Researcher: The target is a bacterial protein of the MutT/nudix family, and the binder is a 64-residue minibinder.

Target sequence: MTQPKIGVGVLIVREGRLLLGRRRGSHGADSWSAPGGHLEFGETPEACARREVLEETGLVVGKLAKVAFTNDFFIAEKKHYVTLFMLTEDVRGTPQRCEPDKCAGWEWFSADELPQPLFAPLETLLQEGGLLPLLTGR

Starting binder: QSKEEILENYLQLASKMENPEDQERYKKEFEAKKTNEEKLDLIVEWVPKALEERRERRRRRRRR

Where do they meet?

Modeller: The site spans a target helix carrying E46, A47, R50, R51 and L54, the loop from V60 to L64, and R92 on another loop. Binder Q1 and helix 1 lie against the helix and first loop, while binder helix 3 reaches target L54, V60 and R92. All structures and binding effects here are computed predictions, not laboratory measurements. Each variant is compared with the parent, the best design so far.

Researcher: What does I6W+E37D+L40Y do?

Modeller: It is predicted to bind more weakly. In the parent, binder I6 rests against target R50 and G62, while binder E37 forms a salt bridge with target R92 and binder L40 packs against that arginine. The variant cannot be placed reliably, so crowding by the new rings is only a possibility.

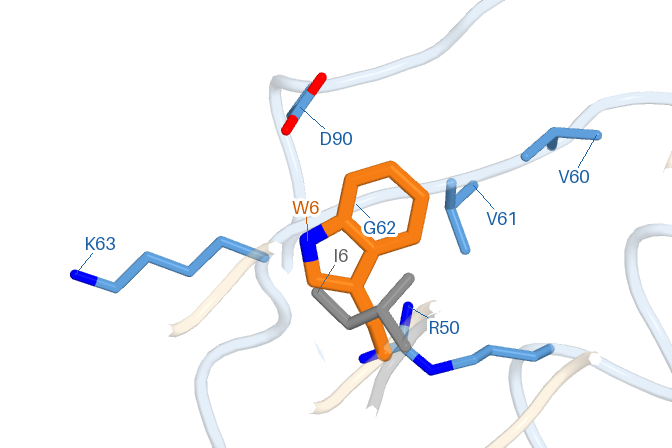
I6W near target R50, G62 and K63, with the old side chain gray, the new one orange and target residues blue. These views use one predicted model apiece and draw its polar contacts as dashes; the text counts only contacts that most of the models share.

Researcher: And Q1W+Y10V?

Modeller: Predicted affinity is about unchanged, so the parent stays. Binder Q1 originally touches target E46 and hydrogen-bonds to target R50 and the L64 backbone. Binder Y10 lies against target R50, L54 and V60 and hydrogen-bonds to the V61 backbone. Valine keeps no steady contact, but the binder shifts and its tryptophan settles on target V60 to G62 and D90 to R92, perhaps offsetting the losses.

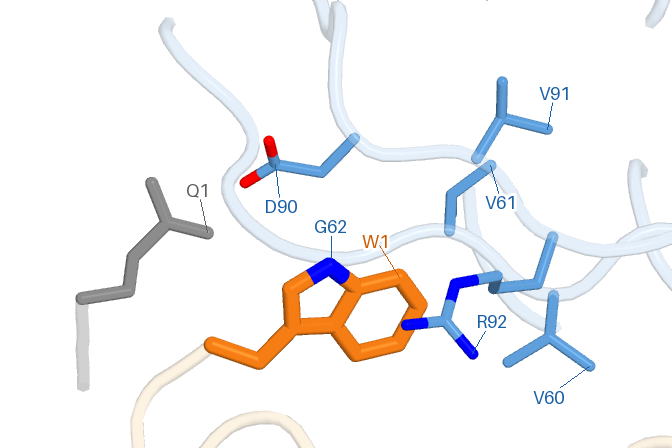
Q1W near target V60, G62 and R92, with the old binder overlaid on the new pose.

Researcher: What about Q1Y+E52Y?

Modeller: Predicted affinity falls, and no dependable pose emerges. Binder E52 has no steady target contact to lose, so the loss of glutamine's hydrogen bonds is a plausible cause, though either substitution could contribute.

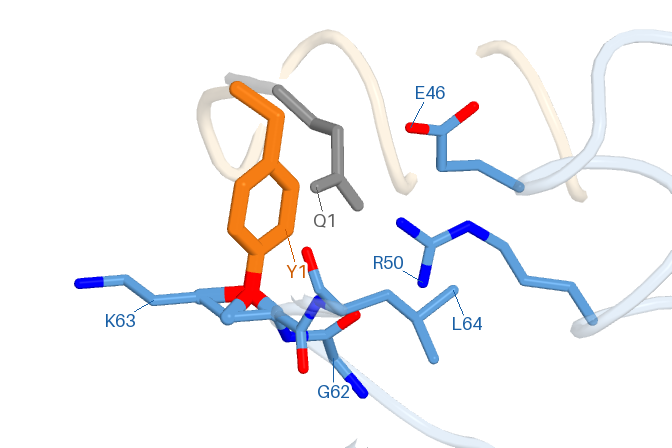
Q1Y beside target E46, R50 and L64.

Researcher: How does Q1R+R55K fare?

Modeller: Weaker binding is predicted. Binder R55, on helix 3, only grazes target R97 and C98 in the parent. An arginine at binder position 1 might be repelled by target R50, but the variant's placement is uncertain.

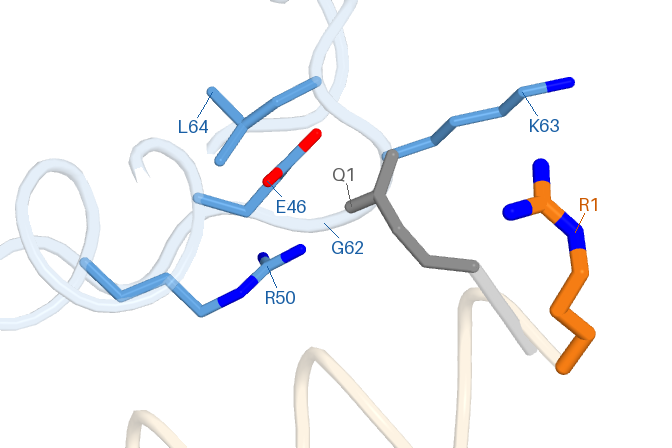
Q1R overlaid on the parent's pose, near target E46, R50 and L64.

Researcher: What happens with Y10V+E37Q?

Modeller: This variant is predicted to bind more weakly, and its contacts are unresolved. Valine lacks tyrosine's reach and hydroxyl, and neutral glutamine cannot keep the salt bridge to target R92. This time there is also no terminal tryptophan that might compensate.

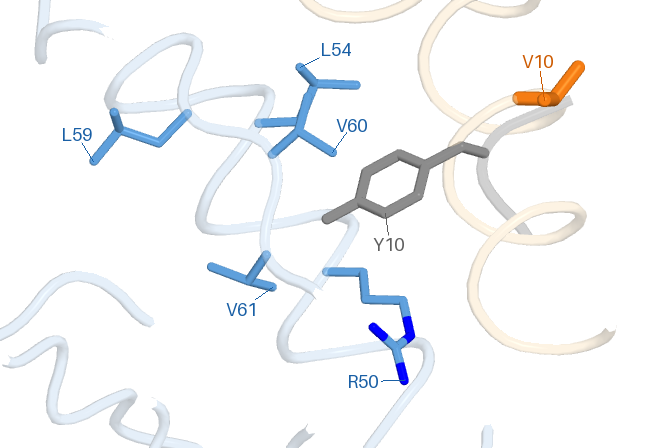
Y10V with target R50, L54, V60 and V61.

Researcher: And I6Y+R55F?

Modeller: Predicted affinity falls. Aromatic rings replace the binder's isoleucine against target R50 and G62 and its peripheral arginine near target C98. Without a trustworthy pose, their fit is unknown.

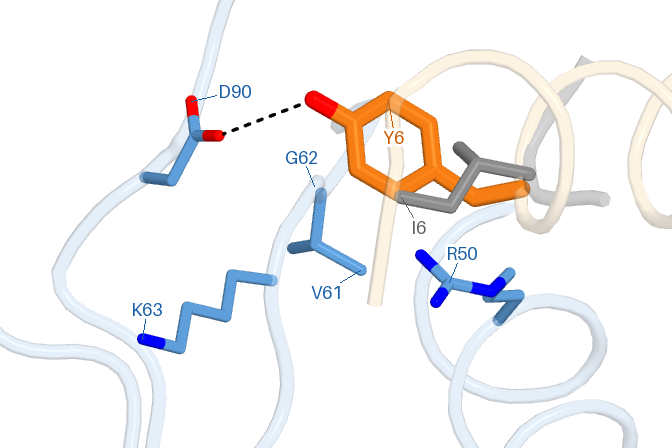
I6Y near target R50, G62 and K63.

Researcher: What does I6Q+E37Q give?

Modeller: It is predicted to bind more weakly, with no settled arrangement on the target. The binder gives up both a hydrophobic side chain beside target G62 and a charge paired with target R92, and either could matter.

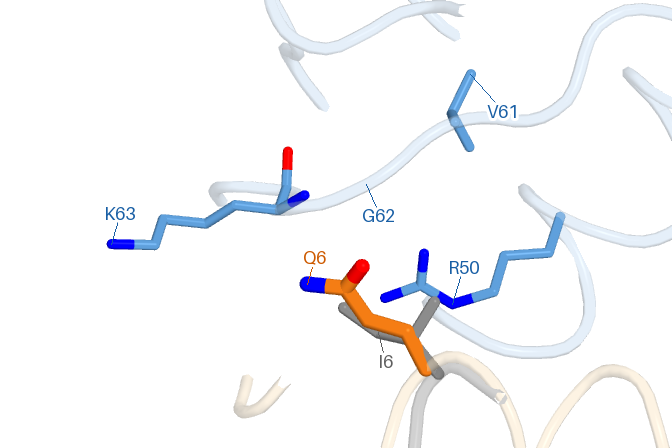
I6Q beside target R50, V61 and G62.

Researcher: How about Q1E+Y10I+L51S?

Modeller: Binding is expected to weaken. Isoleucine cannot supply tyrosine's hydrogen bond to target V61, and glutamate may put negative charge near target E46. Binder L51 only brushes target L54, G58 and C98 in the parent. The new contacts are too uncertain to single out a cause.

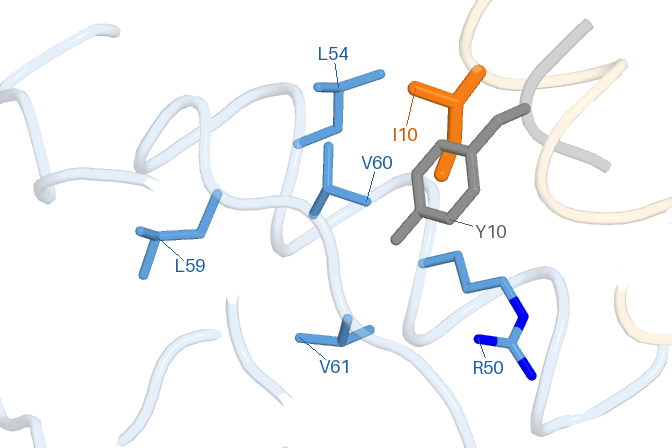
Y10I overlaid on the parent's pose, with target R50, L54, V60 and V61.

Researcher: What of L40E+V44T+R55H?

Modeller: Predicted affinity holds roughly level, and the parent is retained. Binder E40 keeps leucine's packing against target R92 and adds a salt bridge, while binder E37 loses its own. Binder V44 sits against target V60 and R92, whereas threonine just skims R92. Binder H55 remains marginal, and as the pose shifts, binder R54 meets target E55. The gains and losses may cancel.

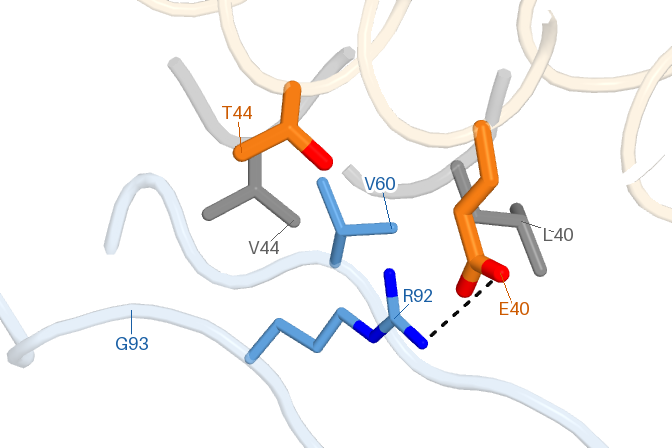
V44T and L40E with target V60, R92 and G93.

Researcher: And E37S+L40K+V44I?

Modeller: Predicted affinity falls, and the binder has no clear placement. All three binder positions contact target R92 in the parent. Removing an acid and adding a lysine plausibly makes this patch less welcoming to a positive side chain.

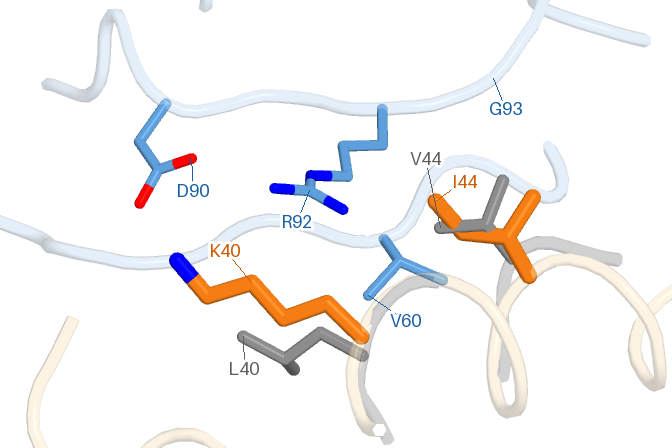
V44I and L40K near target V60, D90 and R92.

Researcher: What follows from Q1T+N9M+V44Y?

Modeller: The variant is predicted to bind more weakly. Binder N9 touches target A47 and hydrogen-bonds to target R50, a role poorly suited to methionine. Threonine may fall short of glutamine's partners, and tyrosine may crowd target V60 and R92, but no reliable structure confirms this.

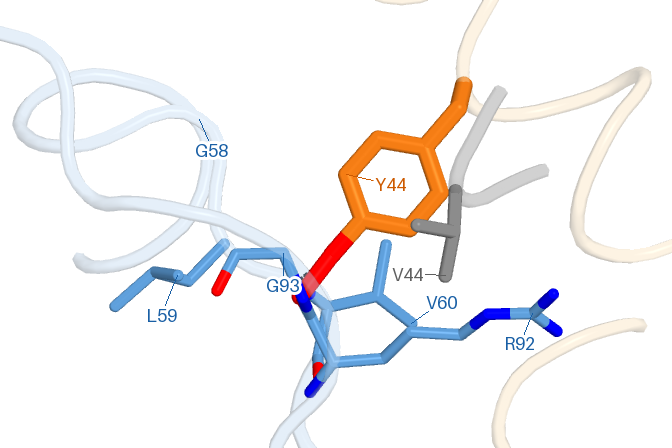
V44Y near target G58, V60 and R92.

Researcher: How does I6L+L13A+L51Y compare?

Modeller: Predicted affinity falls, with the new geometry unresolved. Binder L13 leans on target R51 and L54, and alanine offers much less surface. The altered branching at binder position 6 and the ring at 51 could also contribute.

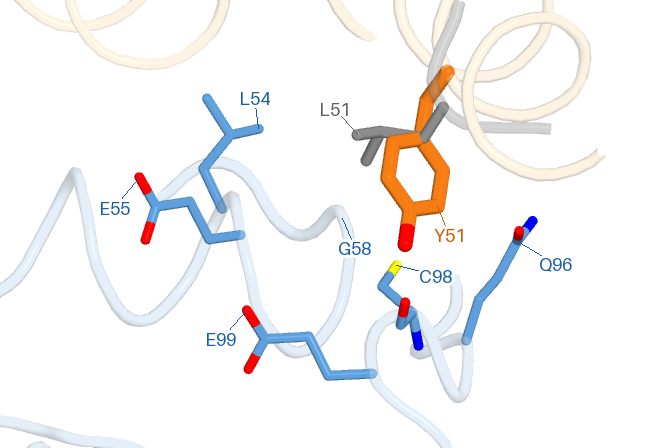
L51Y overlaid on the parent's pose, near target L54, G58 and C98.

Researcher: And K3D+Y10F+L13W?

Modeller: It is predicted to bind more weakly. Binder K3 has no steady target contact. Phenylalanine lacks the hydroxyl for bonding to the target's V61 backbone, and tryptophan may be too bulky beside target R51 and L54. Both are inferences, since the variant's pose is doubtful.

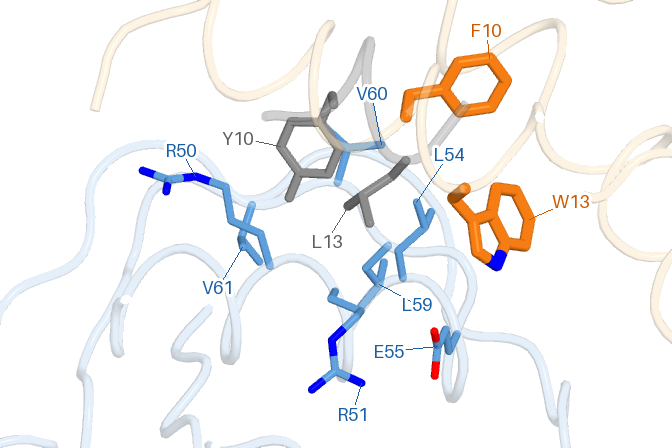
Y10F and L13W with target R50, R51, L54 and V61.

Researcher: What about Q1K+D41K+L51I?

Modeller: Predicted affinity falls. Binder D41 forms a salt bridge with target R92, so reversing its charge could turn attraction into repulsion. Binder K1 may face the same problem near target R50, though the new contacts cannot be established.

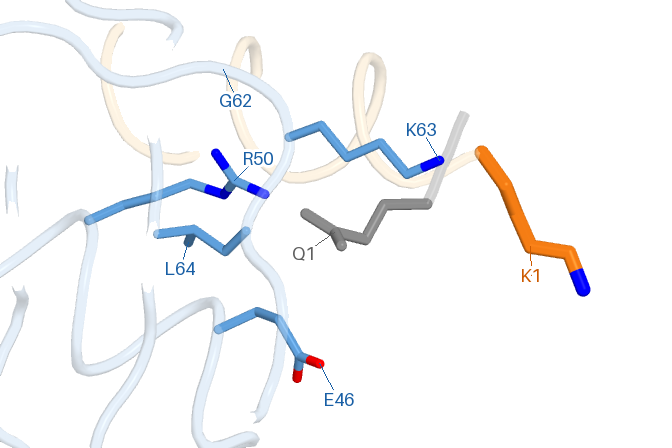
Q1K overlaid on the parent's pose, beside target E46, R50 and L64.

Researcher: What does A14Y+R54L do?

Modeller: It is predicted to bind far more tightly and becomes the parent. Neither original residue has a steady target contact. Now binder Y14 packs against target L54, and binder L54 against target E55, presumably along the glutamate's nonpolar stem. Binder I6 also reaches target K63 and binder R62 pairs with target D101, while binder N9 leaves target A47 and binder Y10 leaves target L54. Broader coverage of the target helix may explain the gain, but neither substitution can be credited alone.

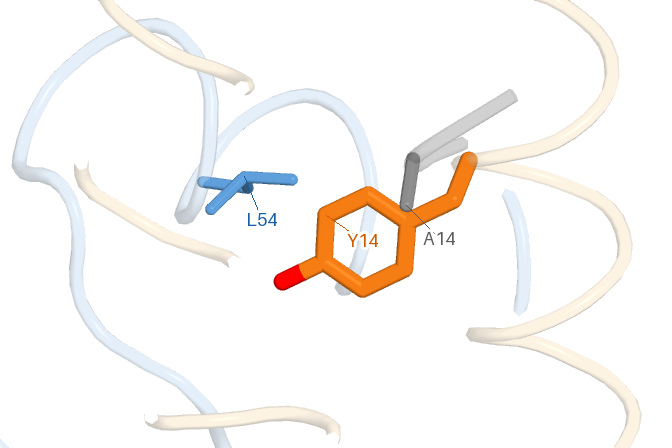
A14Y beside target L54.

Researcher: From that parent, what about E37L+I43F+L54I?

Modeller: Predicted affinity falls sharply, so these are not kept. In the parent, binder E37 only grazes target R92, binder I43 rests on target V60, and binder L54 meets target E55. A larger ring and different branching might disturb that packing, but the variant has no credible pose to show it.

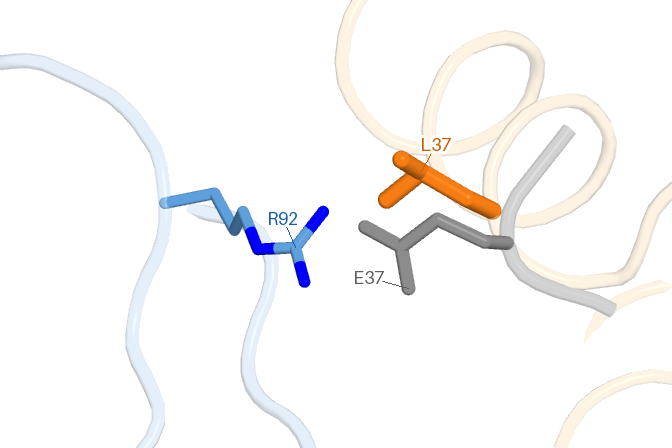
E37L overlaid on the parent's pose, near target R92.

Researcher: And K3D+L40F+E53D?

Modeller: Predicted affinity rises, making this the parent. Binder F40 lies against target R92 as leucine does, and its aromatic face may better suit arginine's flat, charged group. Binder positions 3 and 53 have no steady target contact before or after, though indirect effects remain possible. Elsewhere, binder R58 trades packing against target E99 for a salt bridge with target E55, and binder Y10 regains target L54 as binder L13 loses it.

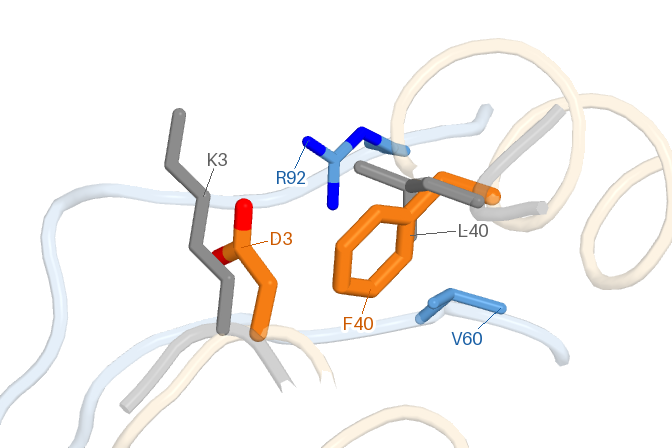
L40F and K3D, with target V60 and R92.

Researcher: How does L13Y+F40M+V47I fare?

Modeller: It is predicted to bind more weakly, so the parent stands. Binder L13 touches target R50 and R51, whereas tyrosine covers target R51, L54 and E55, hydrogen-bonding to the last. Binder M40 still meets target R92, and binder I47 adds target V60 to valine's contacts with target L54 and G58. However, binder Y10, Y14 and M17 all lose target L54. That displacement, or losing the ring at binder position 40, may outweigh the additions.

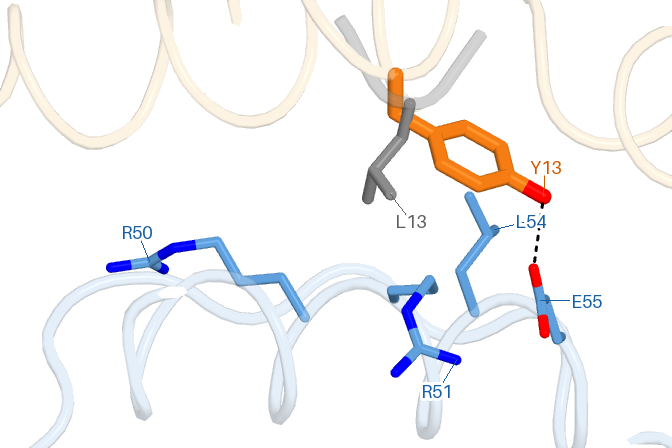
L13Y with target R50, R51, L54 and E55.

Researcher: What happens with N9D+K28R+I43V?

Modeller: This variant is predicted to bind more tightly and is carried forward. Binder D9 replaces asparagine's hydrogen bond to target R50 with a salt bridge and also touches target A47. Binder V43 keeps the contact with target V60, while position 28, on binder helix 2, still has no steady target contact. The charge pair is a plausible cause, though it is not isolated. Binder Y10, Y14 and M17 lose target L54 here too, so that loss alone cannot explain the previous variant's result.

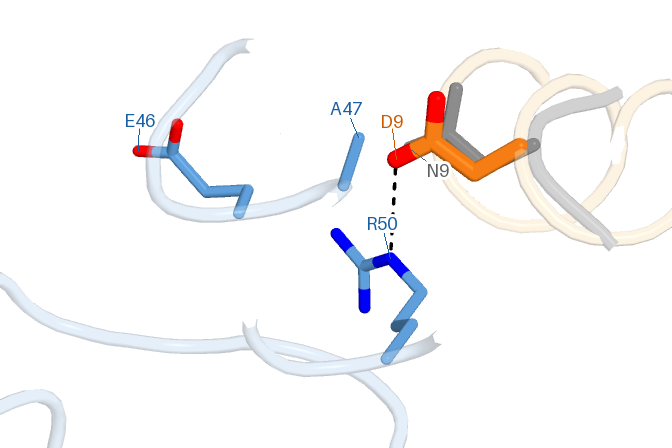
N9D beside target E46, A47 and R50.

Researcher: Which design is best overall?

Modeller: That last one, predicted to bind far more tightly than the start, with a confidently modelled interface. It carries K3D+N9D+A14Y+K28R+L40F+I43V+E53D+R54L.

Final binder: QSDEEILEDYLQLYSKMENPEDQERYKREFEAKKTNEEKFDLVVEWVPKALEDLRERRRRRRRR

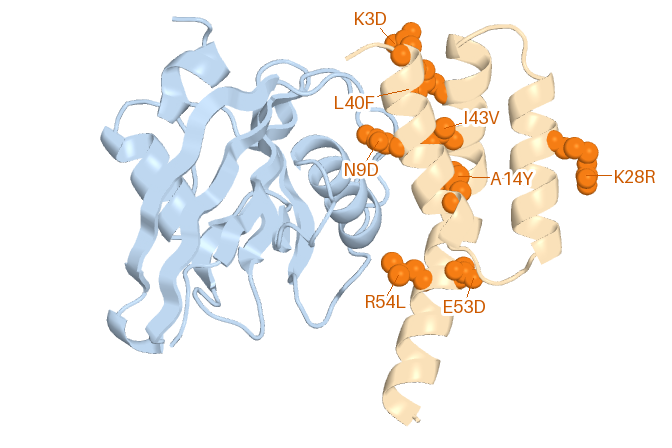
The whole final complex, with the target pale blue, the binder pale orange and side chains that differ from the start as orange spheres.

Researcher: What does this target want from a binder?

Modeller: The predictions favor surrounding target R50 and R92 with both packing and negative charge. Around target R50, the binder offers acidic D9, aliphatic I6 and L13, and Q1 and Y10, which also hydrogen-bond to the target's loop backbone. Around target R92, it offers acidic E37, aromatic F40 and compact V44.

They also favor aliphatic side chains along binder helix 3: V43 against target V60, V47 and L51 against target L54, and binder L54 against target E55. Basic binder R58 pairs with target E55 and E99. Binder Y14 arrives with the largest predicted gain, although its target contact does not persist.

The predictions disfavor variants that put positive charge beside either target arginine, replace binder I6, or swap binder L13 for alanine or a large ring. Variants replacing binder Q1 or Y10 at best break even. Because substitutions always come in groups, these preferences are firmer for the combinations than for any single residue.